# Designing a minibinder for UPF0342 protein M6_Spy0643

The target is UPF0342 protein M6_Spy0643, from Bacillota.

Target sequence: MSQEIYDYANQLERAVRALPEYQKVLEVKEAIQADASASQLFDEFVAMQEKIQGMMQSGQMPTAEEQTSIQELSQKIEANDQLKAYFEAQQALSVYMSDIERIVFAPLKDLVK

Starting binder: SELLARILRRIARATIRRARRRGRKALERVRRFLEQYRRSTGDPDVIAAATDLLREVDEALRQ

Predicted starting complex, target first:
């Protein structure tokens, strides 16, 4: 069987999309998008995540007001079943993707032993 | 809040990986954020996450 390494990579990409964990993330994201209040809460989370990342990169501390807002938003997310399901599904997918990464990069790690 | 700690770990790990490539000053900025946030938060899960992440940053700075 003559297949280029890129054919295997494309097969892996299709297999990842077929994972129950991947399908679960899509399912929950669609449910969030269909619910106006969940969608607004998700947008607030995305904005908060970007802000924290920027502060971390610049070495700037969030203000007391920003820390309170972050805590309040985290509480709202934990109280929202759809957002909570999204983070749980993302975590499960992340574990699976970490295993795949470890397998794919093992040959490179072997070269530096 | 376990959720907030998990979010912080996810953002920080990606940011530390990028900062390793950019150099010492970028890592020092991440350390400054984590030190200050750990001191100001009352959330024990966040304190634990920041402490673990500071270990990672300090290890990166020693290389």
């Amino acid at each position: 069987m003559s297949q280029e390494i890129y054919d295997y990579a494309n097969q892996l990409e299709r297999a990842v999309r077929a994972l129950p964990e991947y399908q679960k993330v899509l399912e929950v994201k669609e449910a969030i998008q269909a619910d106006a209040s969940a969608s607004q809460l998700f947008d607030e989370f995305v904005a908060m995540q970007e802000k924290i990342q920027g502060m971390m990169q610049s070495g700037q501390m969030p203000t007391a007001e920003e820390q309170t807002s972050i805590q309040e938003l985290s509480q709202k997310i934990e109280a929202n079943d759809q957002l909570k399901a999204y983070f749980e599904a993302q975590q499960a997918l992340s574990v699976y993707m970490s295993d795949i990464e470890r397998i794919v990069f093992a040959p490179l790690k072997d070269l530096v032993k | 809040s376990e959720l907030l700690a998990r979010i912080l770990r996810r953002i920080a790990r990606a940011t530390i990986r990028r900062a390793r490539r950019r150099g010492r000053k970028a890592l020092e900025r991440v350390r400054r954020f984590l030190e200050q946030y750990r001191r100001s938060t009352g959330d024990p899960d966040v304190i634990a996450a920041a402490t673990d992440l500071l270990r990672e940053v300090d290890e990166a700075l020693r290389q």

Nothing here was measured: all structures and outcomes come from computer prediction.

1. The first round combines L4V, I7S and R32Q. The binder's L4 packs against target I70 and its I7 against F45, while R32 grazes S58 and G59. The swaps likely leave complex formation about unchanged. V4 keeps I70, S7 only brushes F45, and Q32 hydrogen-bonds to the backbone of G59. Losses and gains may cancel, and the starting binder remains the working design.

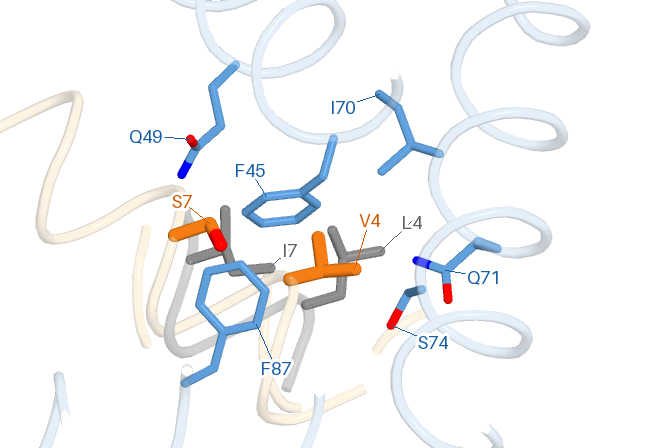
L4V and I7S near target I70 and F45, with old side chains gray, new ones orange and target residues blue. In every panel, a dashed line is a polar contact in that particular model; some don't hold up in repeat predictions, and the text doesn't count them.

2. L8M and T15D change residues facing target M56, which L8 skims and T15 packs against. The variant's predicted affinity is lower than the working design's. M8 remains marginal, while D15 keeps M56 and hydrogen-bonds to target Q57. Placing a carboxylate beside a methionine may cost more in lost hydration than that bond repays.

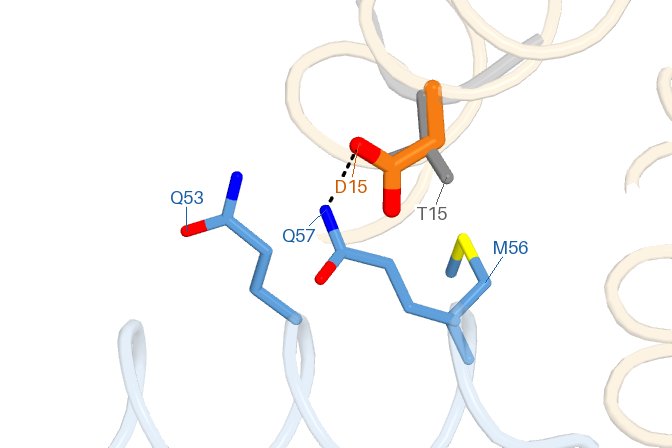
T15D near target Q53, M56 and Q57, with the old binder laid onto the new pose.

3. L3Y replaces a leucine resting on target I77, E78 and F87, and I11G an isoleucine resting on Q49, I52, Q53 and M56. With both applied, binding is predicted to be reduced. Y3 keeps its partners and adds K84, but G11 hardly reaches the target. Glycine removes packing and tends to weaken helices, making it the likelier cause.

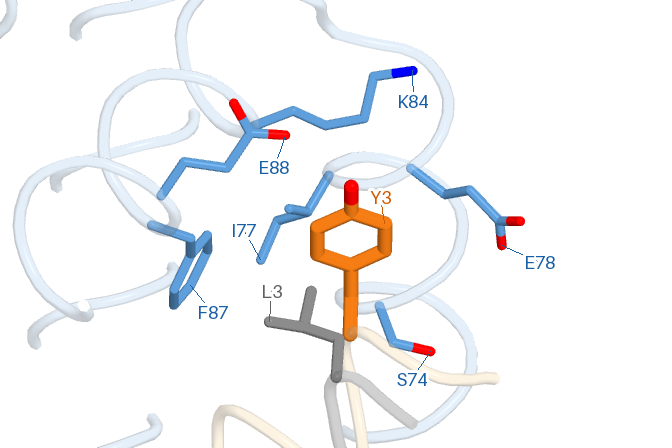
L3Y among target I77, E78, K84 and F87.

4. V30L, F33S and S40Q alter the binder's second helix. V30 lies against target M56, F33 against M55, M56 and P62, and S40 hydrogen-bonds to Q67. Under these swaps, predicted affinity drops steeply. No reliable pose emerges, so new contacts cannot be read. Stripping the ring from a methionine-rich patch is a plausible cause.

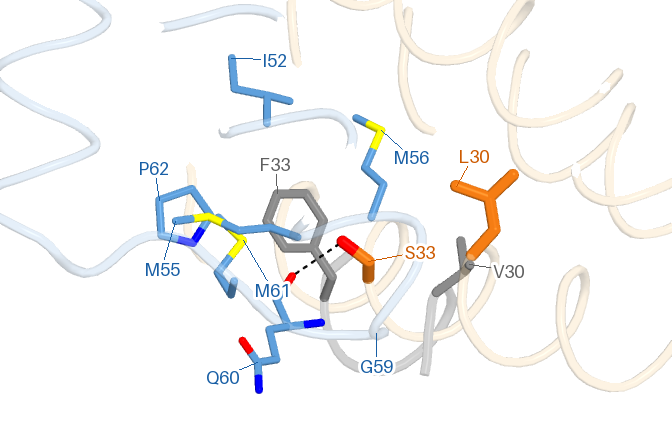
F33S and V30L near target M55, M56 and P62.

5. E2D and L8Q, at residues that only graze target E78 and M56 respectively, accompany F33R at the methionine patch. In the prediction, the variant looks like a much worse binder than the working design. Its placement is again uncertain. Arginine's charge probably suits this nonpolar surface poorly.

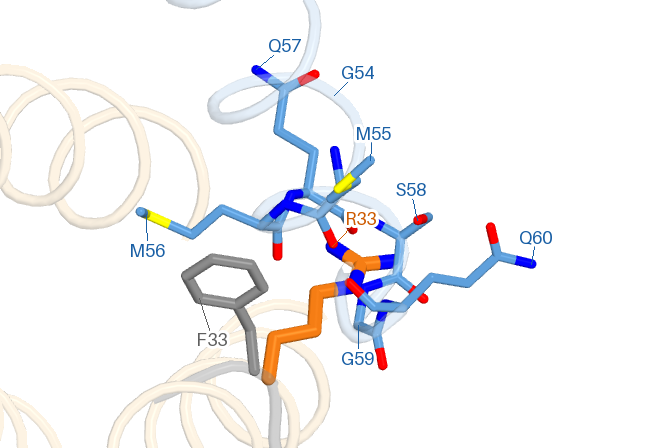
F33R near target M55 and M56, with the variant laid onto the earlier design's pose.

6. R6P and R29K come next. R6 brushes target Q91, while R29 lies along Q57, S58 and G59 and hydrogen-bonds to the Q57 backbone. The pair likely has little effect on complex formation and is not retained. P6 stays peripheral, and K29 keeps the packing without the hydrogen bond, suggesting that the bond is dispensable.

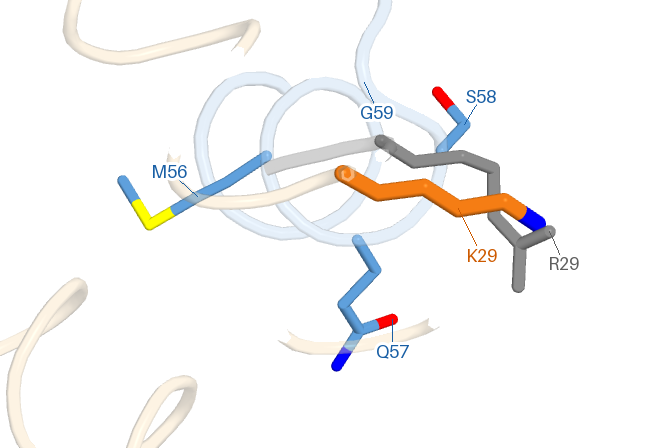
R29K beside target Q57, S58 and G59.

7. F33E revisits the ring on target M55, M56 and P62, and Q36M replaces a glutamine touching M61. Computed affinity is far lower than the working design's. The complex has no dependable pose. Serine, arginine and glutamate at binder position 33 share this result with different companion swaps, which points to a need for nonpolar bulk.

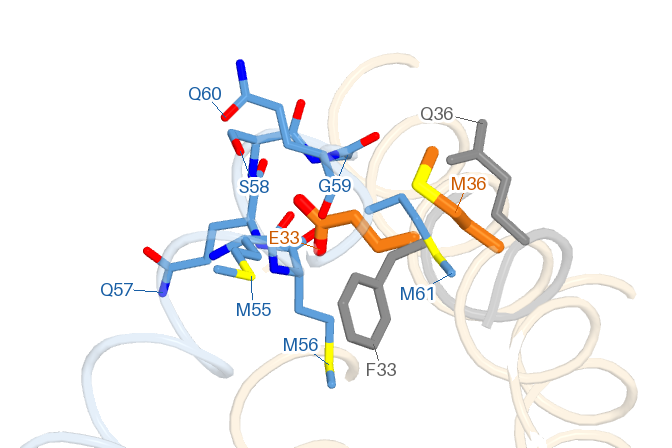
F33E and Q36M near target M55, M56 and M61, with the variant laid onto the earlier design's pose.

8. L3E changes the leucine on target I77, E78 and F87, and R29A shortens the side chain along Q57 to G59. With these applied, modelled binding is reduced. E3 loses F87 and sits near the like-charged E78, while A29 scarcely touches the target. Repulsion and lost packing probably outweigh a new salt bridge from binder R17 to target E101.

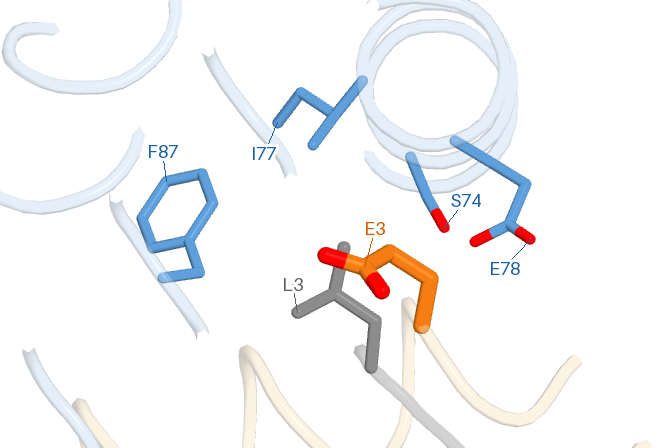
L3E near target I77, E78 and F87.

9. L3F alters the same leucine, together with L34A at a residue with no steady target contact. Under this pair, predicted affinity goes up, and the variant becomes the working design. F3 keeps target I77, E78 and F87 and adds S74. Binder L4 also gains S74, and R6 now packs on F87 and forms a salt bridge with E88. The ring plausibly fills this site better, although A34 could contribute indirectly.

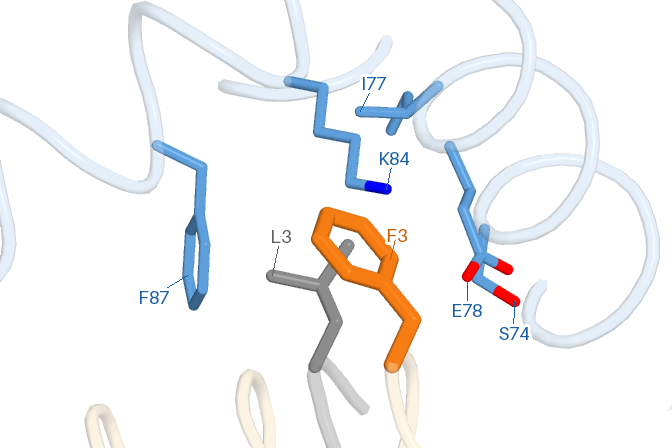
L3F among target S74, I77, E78 and F87.

10. R21I replaces an arginine paired with target E101, and F33R a ring now touching M55, M56, G59, M61 and P62. The variant looks like a far worse binder in the model. No trustworthy pose results. This echoes the earlier swaps of F33, so it says little about the R21 salt bridge.

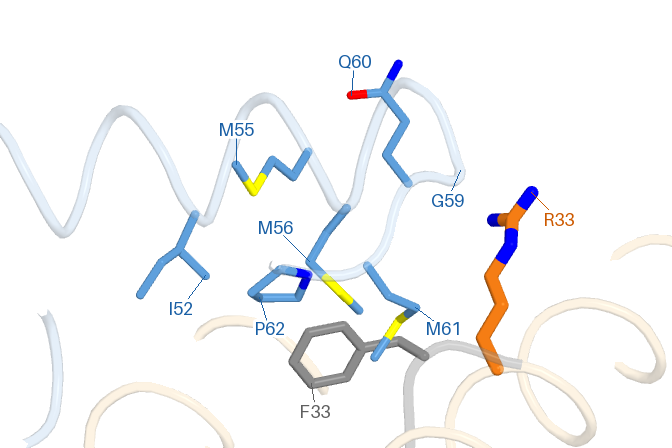
F33R near target M55, M56, M61 and P62.

11. I11E changes the isoleucine on target Q49, I52, Q53 and M56, and R22Q an arginine grazing Q57. Complex formation is likely much the same, so the working design stands. E11 still packs on Q49, I52 and M56 and hydrogen-bonds to Q49, while Q22 has no steady contact. Glutamate's methylene groups may substitute for isoleucine while its tip finds a polar partner.

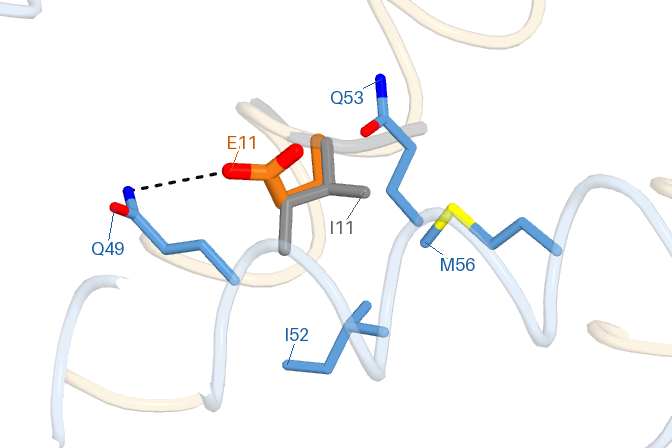
I11E among target Q49, I52, Q53 and M56.

12. L8Q and I11V alter a leucine now packed on target I52 and the isoleucine spanning Q49, I52, Q53 and M56. The variant has lower predicted affinity than the working design. Q8 barely meets I52, V11 keeps its partners, and binder F33 and Y37 lose target P62. Less nonpolar bulk around I52 may unsettle the fit, though neither swap is isolated.

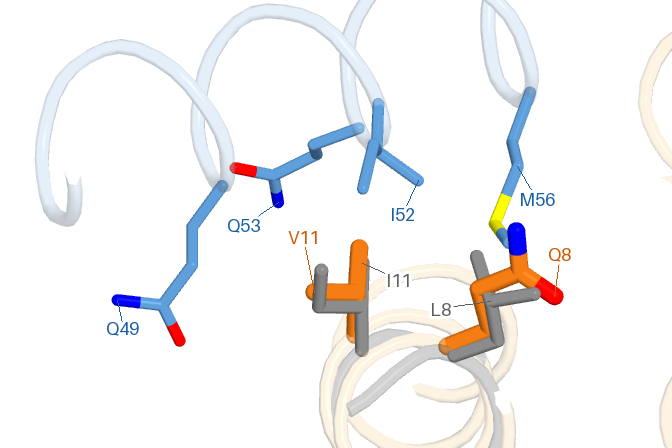
I11V and L8Q near target I52 and M56.

13. R17A removes a side chain that hydrogen-bonds to target S98 and pairs with E101, and R32E changes one now bonded to the G59 backbone. With both applied, binding is expected to be roughly maintained, and neither is kept. A17 has no steady contact and E32 only skims G59. These polar bonds may gain little over bonds to water.

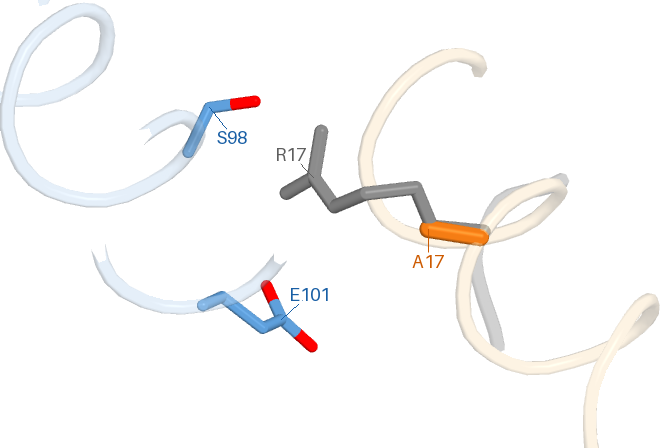
R17A near target S98 and E101.

14. F3T, I7Y and R21K change the first helix. F3 covers target S74, I77, E78 and F87, I7 meets F45, M48 and F87, and R21 pairs with E101. Under these swaps, computed affinity falls sharply. T3 hydrogen-bonds to E78 but loses I77 and F87, Y7 trades M48 for I77, and K21 has no lasting contact. Binder R6 also loses F87 and E88. Weakened nonpolar packing is a likely contributor.

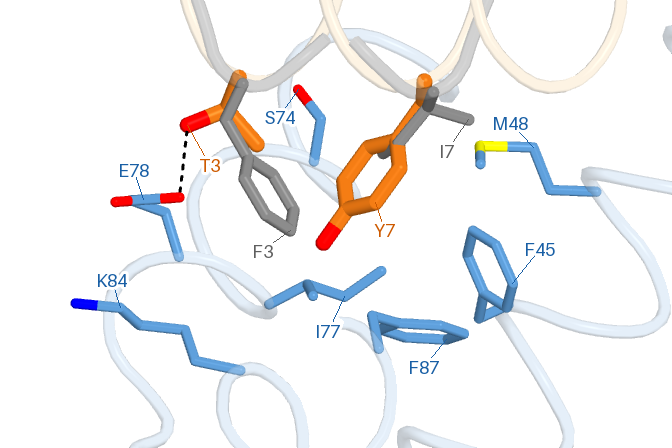
F3T and I7Y near target F45, M48, I77 and F87.

15. F3L restores the original leucine beside target I77 and F87, and Y37H replaces a tyrosine lying on P62 and Q67. The modelled variant looks like a much poorer binder than the working design. L3 loses S74 and H37 only brushes P62, while the contacts that binder L4 and R6 gained in round 9 disappear. This supports a role for F3, though losing the tyrosine may matter too.

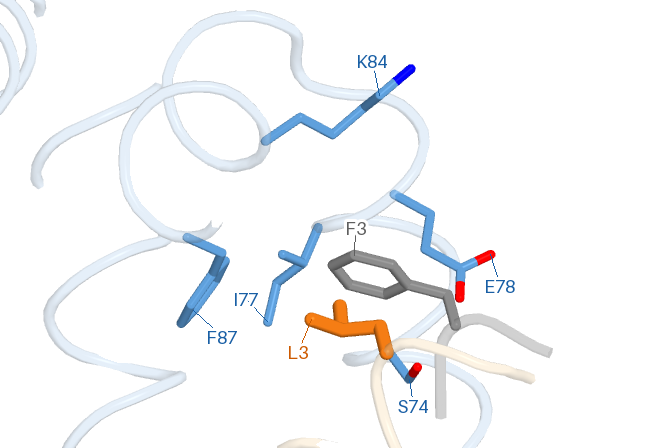
F3L among target S74, I77, E78 and F87.

16. R10Q, T15V and Q36D change residues packed on target F87, M56 and M61, respectively. Together they likely favor complex formation, and all are carried into the working design. Q10 adds Q91, V15 adds Q53, D36 keeps M61, and binder R6 gains a hydrogen bond to Q91. Valine's methyl may suit M56 better than threonine's hydroxyl, consistent with the aspartate result in round 2, but no single swap can be credited.

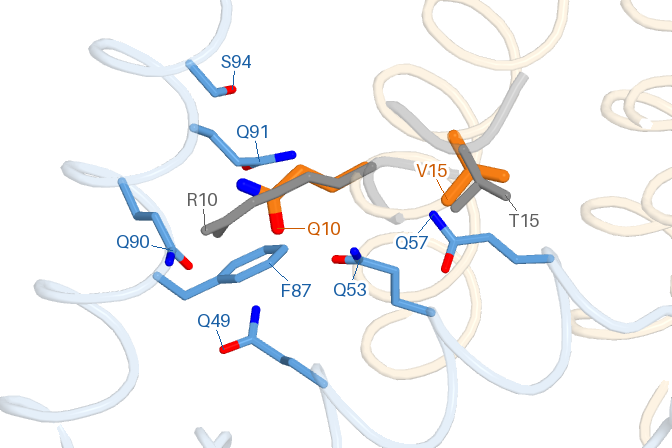
R10Q and T15V near target Q53, F87 and Q91.

17. R6L replaces an arginine engaging target F87, E88 and Q91, and V30H a valine that now barely meets M56. Predicted affinity is far below the working design's. L6 only grazes Q91, and binder Q10 loses F87 and Q91, although H30 packs on M56 and Q57 and hydrogen-bonds to the M56 backbone. R6 may have become important since round 6, when it was peripheral and proline was tolerated, but H30 could share the blame.

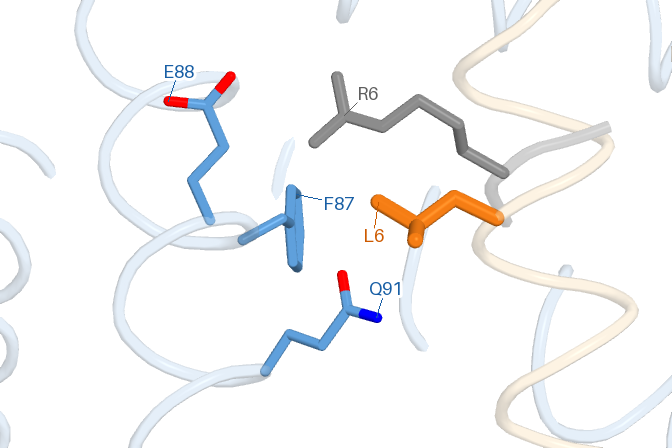
R6L near target F87, E88 and Q91.

The best design is that of round 16, which carries L3F, R10Q, T15V, L34A and Q36D and is predicted to bind far better than the starting binder.

Final binder: SEFLARILRQIARAVIRRARRRGRKALERVRRFAEDYRRSTGDPDVIAAATDLLREVDEALRQ

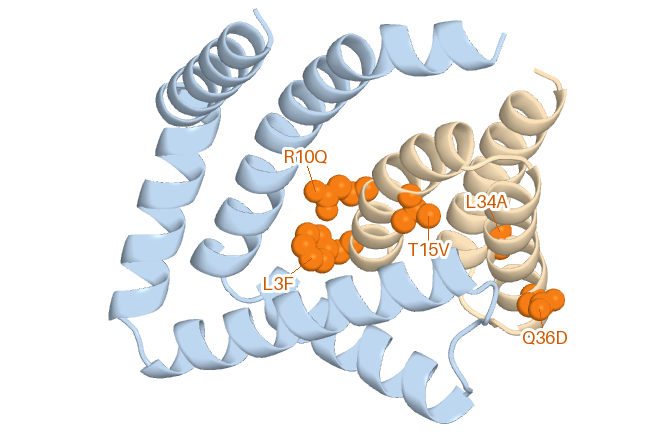
The final complex, with the target pale blue, the binder pale orange and side chains that differ from the start as orange spheres.

The predictions favor a binder that covers two largely nonpolar sites. Target M55, M56, M61 and P62 are best served by phenylalanine at binder position 33, with valine at 15 and tyrosine at 37 nearby. Target I77 and F87 favor phenylalanine at position 3, supported by an arginine at 6 that reaches E88 and Q91. Between these sites, target I52 appears to prefer leucine at 8 and a side chain as large as isoleucine or glutamate at 11.

Polar bonds from binder positions 17, 29 and 32 seem more expendable. Since every swap was tested in company, these assignments remain inferences. The predictions argue against small polar or charged residues at 33 and 3, aspartate at 15, and glycine at 11.